# A nanobody against a DUF7344 domain

One glutamate on a helix of the target, a DUF7344 domain-containing protein from Natronoarchaeum, meets three side chains of our starting nanobody: a pair of arginines and a phenylalanine.

Target: MRSRENYATDAVFECLAESARRAVIEVLCDRTTATLDELADAVAEQGDTRGGPADRLVPELHHRHLPKLADAGLVEYDAEGGVVEATERTRAADVVAQSVEQCSLLSPDVDATGGEPVHLD

Starting nanobody: QVQLVESGGGLVQPGGRLRLSCAASGFTFPPRYMQWYRQSPGTERELVAAINLIYGSIDYGDSVKGRFTISRDNAKTTVYLEMNSLKPEDTATYYCSASRFSKQYWGRGTQVTVSS

Co-folded model of the target and the binder:
């Protein structure tokens, strides 16, 4: 039914709307399995640490991000073991997020973060 | 601390060739993408080539297709740009860029000048 497919699609896009959840998906495409601490490090590397130190990132992953990703079937989260695993849907979600980011990186009109070009006279 | 170090720029005659290198270091997580951009004075920075280090896909800017080749060193986070059939229009500062987790890092650039 189109309504059910739209909800599933909406759930995936909702998951991809937050940079922290995209970082989780990226790590899992590299490693298949990651711990909460490893995922918190990935979120922190984005350079704008929301909520401060890594100890705030771990609770936020545990209570908000990983449950949302798991509900959408994008990860499997073993909360007791503190381990997160990729699913068959993780790579597809990464390809979607990558396609949007790749367009941004290839466009000369899209802002880049970081460095400054050097002029030569 | 993340560093991108470009090398291999220089002065070359039209029709010549150069090989640029970019070594990336200081990443906690390896970059997912590495790119070459270029910029001439008075122009906007443009994409020259990009490689996805995870999936292997490669893209080129239209003006360099068929003449430039991006490649990587599997043992290091280093990418190369082989530039063949160089033209005066290729004269620019060439910048290496690397991306991970939606954040982009830049090198200082290396000058390529194509002139008689």
């Amino acid at each position: 039914m189109r309504s059910r497919e739209n909800y599933a699609t909406d759930a995936v896009f909702e998951c991809l709307a937050e940079s922290a959840r995209r970082a989780v998906i990226e790590v899992l495409c590299d490693r298949t399995t990651a711990t909460l601490d490893e995922l918190a490090d990935a979120v922190a590397e984005q350079g704008d640490t929301r909520g401060g130190p890594a100890d705030r990132l771990v609770p936020e992953l545990h209570h908000r991000h990983l449950p949302k990703l798991a509900d959408a079937g994008l990860v499997e989260y073993d909360a007791e073991g503190g381990v997160v695993e990729a699913t068959e849907r993780t790579r597809a979600a990464d390809v979607v997020a990558q396609s949007v980011e790749q367009c941004s990186l290839l466009s000369p009109d899209v802002d880049a973060t970081g460095g400054e070009p050097v002029h030569l006279d | 601390q993340v560093q991108l170090v470009e090398s291999g720029g220089g002065l070359v005659q039209p029709g010549g060739r150069l090989r640029l290198s970019c070594a990336a270091s200081g990443f906690t997580f390896p970059p997912r993408y590495m790119q070459w951009y270029r910029q001439s004075p008075g122009t906007e920075r443009e994409l020259v080539a990009a490689i996805n280090l995870i999936y292997g896909s490669i893209d080129y800017g239209d003006s360099v297709k068929g003449r430039f080749t991006i490649s990587r060193d599997n043992a290091k986070t280093t990418v190369y740009l082989e530039m063949n059939s160089l033209k005066p229009e290729d004269t620019a500062t060439y910048y290496c860029s690397a991306s991970r987790f939606s954040k982009q890092y830049w090198g200082r650039g290396t000058q390529v000048t194509v002139s008689s």

That glutamate is the target's E26, and its partners are the binder's R32, R100 and F101. Numbering runs sequentially along each chain, with no antibody scheme. Every structure and binding outcome here is computed, not measured. Each mutant is built on and compared with the template, the best design so far.

## Around the target's acidic helix

Q: The binder's S99 has no steady contact, while R100 forms salt bridges with target E26 and D30. Would S99Y plus R100Y hurt the predicted grip?

A: Yes, badly, and the template stays. The mutant has no reliable pose. Losing the charge pairing is a plausible cause, but the added bulk at 99 could also be responsible.

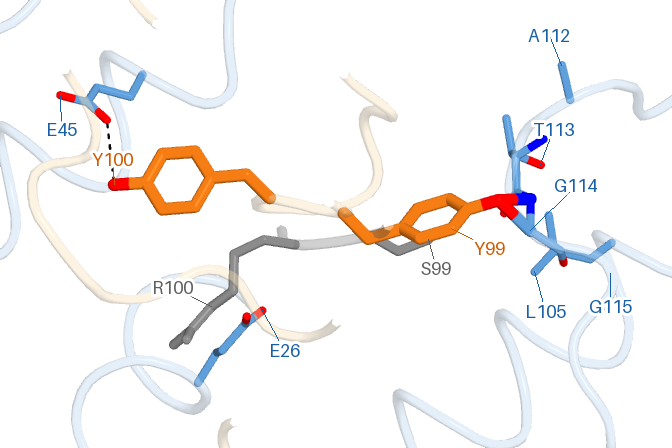
S99Y and R100Y with target residues including E26, E45 and L105; old side chains are gray, new ones orange and the target's blue. Dashes in these pictures mark polar contacts in a single prediction; the text goes by what most predictions agree on, which may be fewer bonds.

Q: Binder S102 hydrogen-bonds to target E101. Should we anticipate weaker binding from S102G?

A: No, comparable binding is anticipated, and serine stays. Glycine only grazes target E26 and E101, while binder D59 gains a hydrogen bond to target Q102. The serine's bond seems dispensable, or its loss is offset.

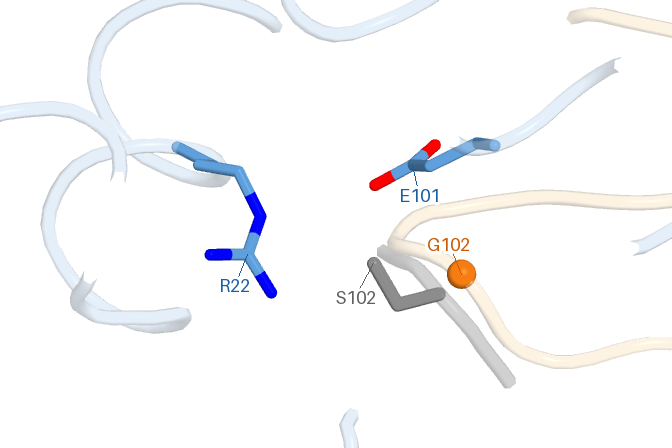
S102G with target R22 and E101.

Q: Binder I54 just brushes target D30, and S102 has its bond to E101. Does I54Y with S102A improve predicted binding?

A: No, it gets worse, and neither mutation is kept. The model cannot place this mutant with confidence. Since glycine is tolerated at 102, suspicion falls on the bulky tyrosine, though neither change is tested alone.

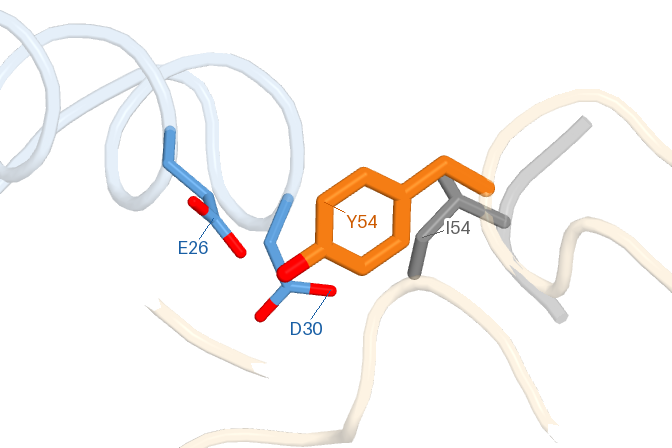
I54Y with target E26 and D30.

Q: Binder F29 rests against target V27, R31, D41, A42 and E45, and R100 pairs with E26 and D30. Would F29S with R100Q loosen the modelled grip?

A: Yes, greatly, so the template stands. No dependable pose emerges. A broad packing surface and a positive charge disappear together, and either loss could account for the result.

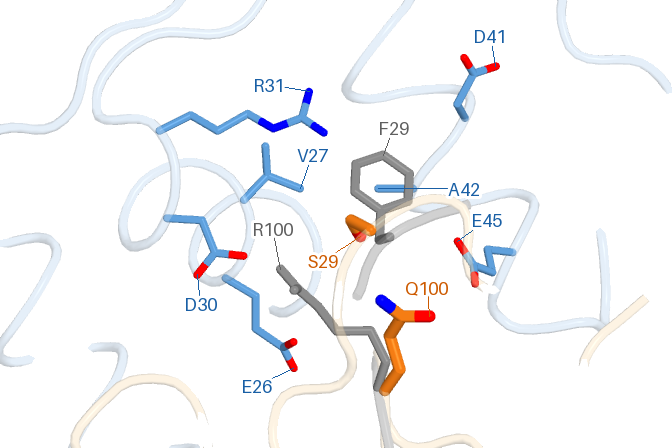
F29S and R100Q laid onto the earlier design's pose, with target E26, V27, D30, R31, D41, A42 and E45.

## The pocket around binder F101

Q: Binder F101 nestles among target A23, E26, V27, A42, E45 and Q46, and its backbone hydrogen-bonds to E26. Would one expect F101Y to bind less well?

A: Yes, far weaker binding is expected, and the mutant is dropped. It finds no convincing pose. Tyrosine adds only a hydroxyl, which suggests that a pocket lined partly by alanines and valine has no room or partner for one.

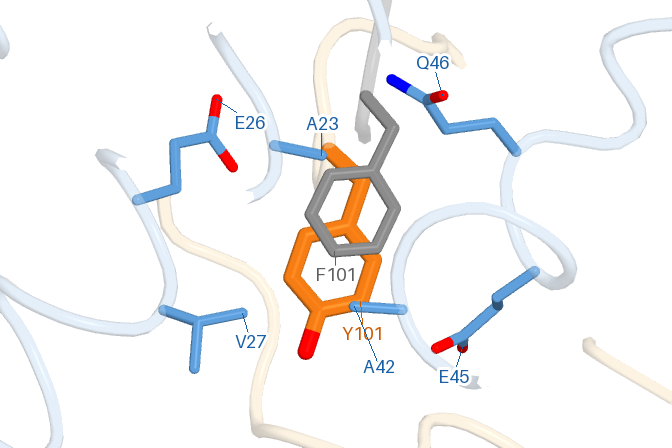
F101Y with target A23, E26, V27, A42, E45 and Q46.

Q: Does F101H, which puts a different ring in that same pocket, raise predicted binding?

A: No, it falls sharply, and phenylalanine stays. The pose is again uncertain. Histidine is smaller and more polar, so being aromatic is apparently not enough.

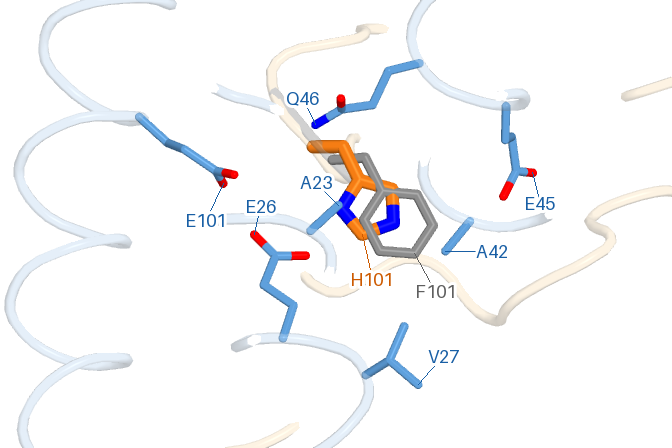
F101H with target residues including A23, E26, V27 and A42.

Q: Binder N52 hydrogen-bonds to target Q98, and F101 occupies the pocket. Would N52V with F101L hurt the computed grip?

A: Yes, severely, and both are discarded. No trustworthy pose is found. Leucine is hydrophobic but may fill the pocket poorly without a flat ring. Valine also cannot make asparagine's side-chain bond, so the blame cannot be assigned.

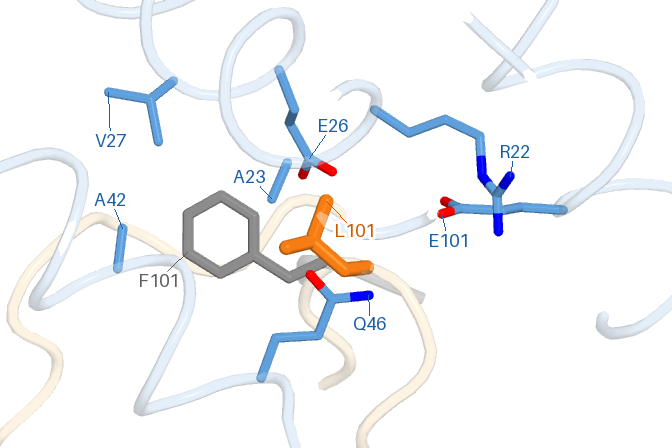
F101L with target residues including A23, V27, A42 and Q46.

## The flank of CDR3, with CDR1 and CDR2

Q: Binder K103 makes only glancing contact with target E45, Q46 and G47. Should we anticipate weaker binding from K103L?

A: No, better binding is anticipated, and this mutant becomes the template. Leucine packs against target Q46, and against P117 and H119 in the target's C-terminal tail. The pose shifts: binder T28 hydrogen-bonds to target E45, and binder Q35 and Y37 settle against target L105 and P108, respectively. A compact hydrophobic side chain probably helps seat the tail against the nanobody.

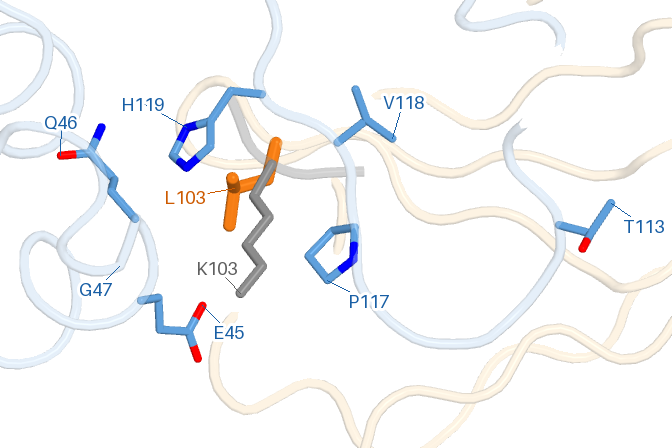
K103L with target residues including Q46, P117 and H119.

Q: Binder I54 still only skims target D30. Does I54T improve predicted binding?

A: Yes, it goes up, and T54 joins the template. Threonine also hardly reaches D30, but binder R32 now leans on target Q98, and R100 hydrogen-bonds to the backbone of target E26. A small polar residue may suit the acidic surroundings, although its own contacts do not explain the gain.

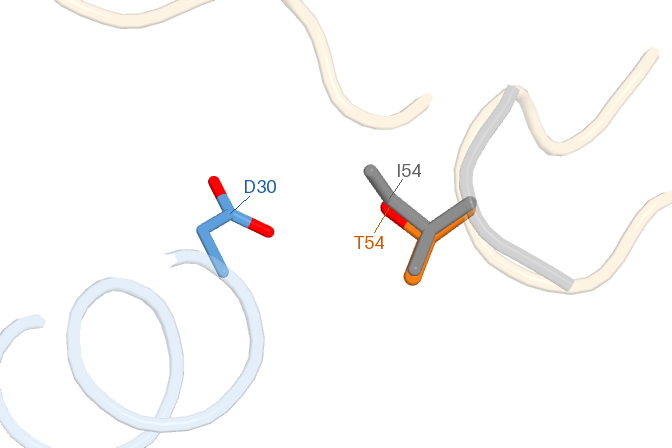
I54T with target D30.

Q: Binder R32 lies against target E26 and Q98 and forms salt bridges with E26 and D94. Would R32W weaken the modelled grip?

A: Yes, by a lot, so arginine stays. The model cannot settle on a pose. Tryptophan is neutral and rigid, probably a poor replacement for a flexible positive side chain between acids.

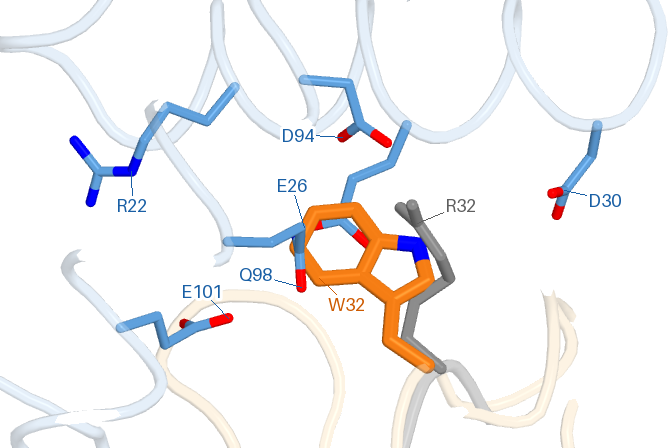
R32W laid onto the earlier design's pose, with target residues including E26, D94 and Q98.

Q: Binder L103 sits against target Q46, P117 and H119. Would one expect L103Q to bind less well?

A: Yes, weaker binding is expected, and leucine stays. Glutamine still touches Q46 and hydrogen-bonds to its backbone, but lets go of P117 and H119. The pose shifts, and binder Y33 gains a bond to target Q98. Meanwhile binder T28, Y37 and R45 lose their respective contacts with target E45, P108 and A112. With both lysine and glutamine trailing leucine, this position seems to favor nonpolar packing.

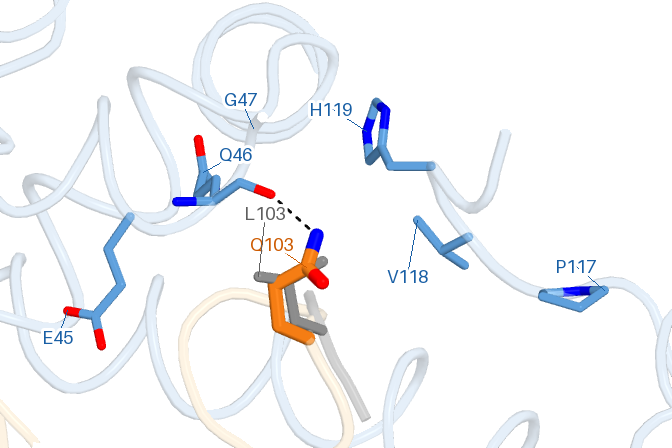
L103Q with target residues including Q46, P117 and H119.

Q: Binder T28 hydrogen-bonds to target E45, while P30 has no lasting contact. Does T28G with P30G improve predicted binding?

A: Yes, and both glycines enter the template. G28 bonds to E45 through its backbone, and G30 makes no steady contact. Binder T54 gains a hydrogen bond to target D30, and F101 packs against target E45. Binder R100 loses its bond to the E26 backbone, and the S102 backbone loses one to target E101. A more flexible CDR1 may settle better, but neither glycine can be credited alone.

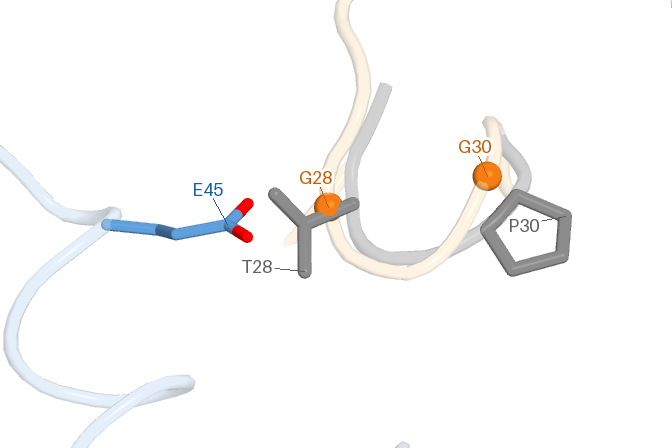
T28G and P30G with target E45.

## The target's tail and acidic patches

Q: Binder Q104 pairs backbone to backbone with target V118 and packs against L120. Would Q104E hurt the predicted grip?

A: Yes, it weakens, and glutamine stays. Glutamate keeps both contacts and adds packing with target L105, while binder R32 regains a salt bridge to target E26. These contacts do not explain the decline. Extra negative charge may be unwelcome against so acidic a target.

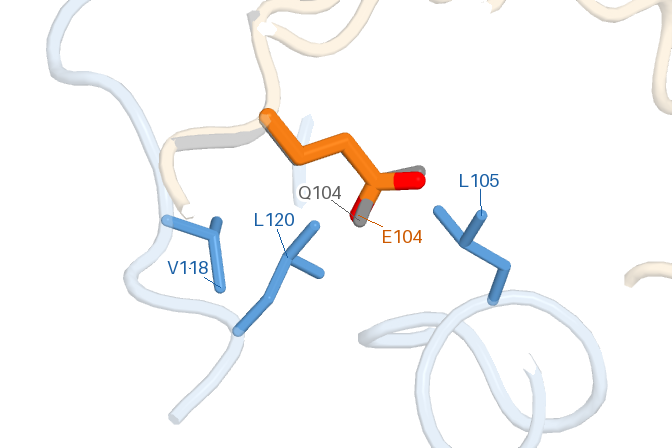
Q104E with target L105, V118 and L120.

Q: Binder Y55 packs against target R91, D94 and V95 and hydrogen-bonds to D94. Should we anticipate weaker binding from Y55K?

A: Yes, much weaker binding is anticipated, and the template is unchanged. The mutant lacks a credible pose. Lysine could in principle pair with D94, but it gives up the ring's broad surface and may be repelled by R91.

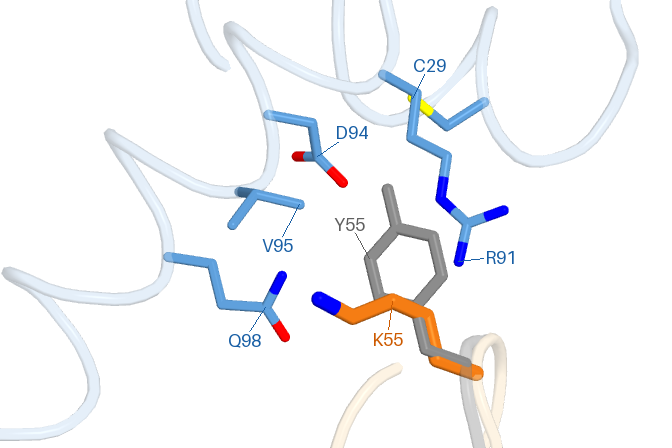
Y55K laid onto the earlier design's pose, with target residues including R91, D94 and V95.

Q: Binder R100 still bridges to target E26 and D30. Does R100K make predicted binding better?

A: No, it is far worse, and arginine stays. Yet lysine keeps both salt bridges and packs against E26, and binder R45 picks up target V110. The contacts leave this large drop unexplained. Arginine's flat guanidinium group may engage the acids in a geometry that lysine's amine cannot match.

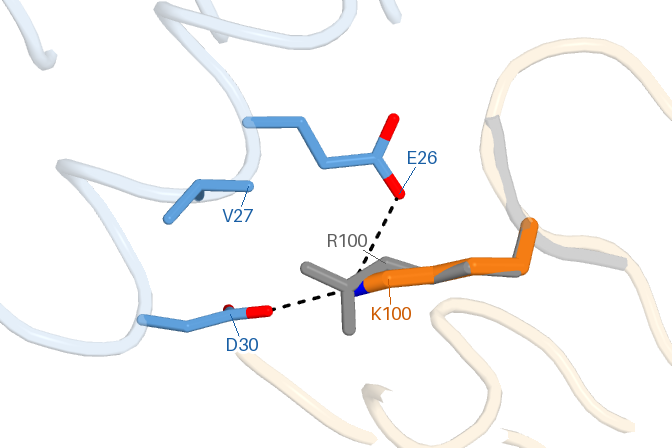
R100K with target E26, V27 and D30.

Q: Binder Y105 rests on target P117. Would Y105F loosen the computed grip?

A: Yes, it weakens, and tyrosine stays. Phenylalanine leaves P117 and only grazes target G114. Binder Y37 and L103 lose their respective packing with target P108 and H119, and binder S102 loses its backbone bond with target L120. The hydroxyl may help position the tail, though no bond from it to the target is seen.

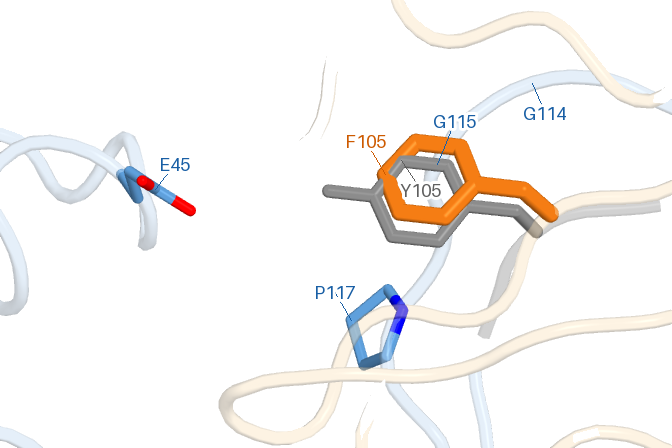
Y105F with target E45, G114, G115 and P117.

## What this target wants

The best design carries K103L, I54T, T28G and P30G. It is predicted to bind far better than the start, with moderate confidence in its modelled interface.

Best design: QVQLVESGGGLVQPGGRLRLSCAASGFGFGPRYMQWYRQSPGTERELVAAINLTYGSIDYGDSVKGRFTISRDNAKTTVYLEMNSLKPEDTATYYCSASRFSLQYWGRGTQVTVSS

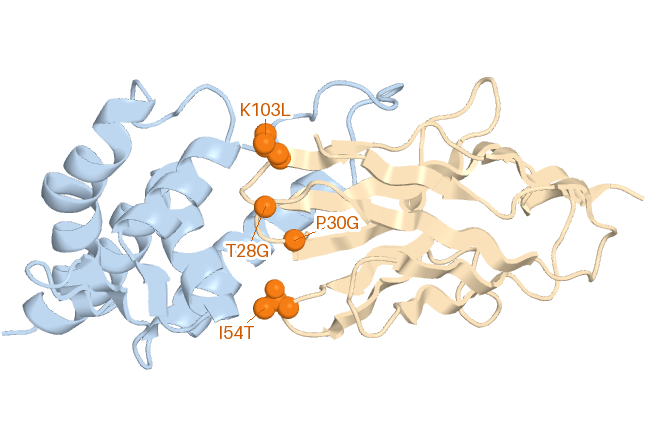
The whole final complex, with the target pale blue, the binder pale orange and side chains that differ from the start as orange spheres.

On the target's helices, the predictions favor arginine at binder 100, facing E26 and D30, and at binder 32, between E26 and D94. They favor phenylalanine at 101, in the pocket by target A23, V27 and A42, and tyrosine at 55, against target R91, D94 and V95. Binder F29 packs broadly, though it is never mutated alone. A small polar threonine suits position 54, and the glycine pair suits 28 and 30.

Along the target's tail, the predictions favor hydrophobic leucine at binder 103, neutral glutamine at 104 and tyrosine at 105. The binder's framework contributes here too, through Y37, R45, Y95, W106 and G107, while position 102 tolerates glycine.

The predictions argue against polar rings at 101, polar side chains at 103, an acid at 104, tryptophan at 32 and lysine at 55. Even conservative swaps need caution: R100K, F101Y and Y105F all lower predicted binding.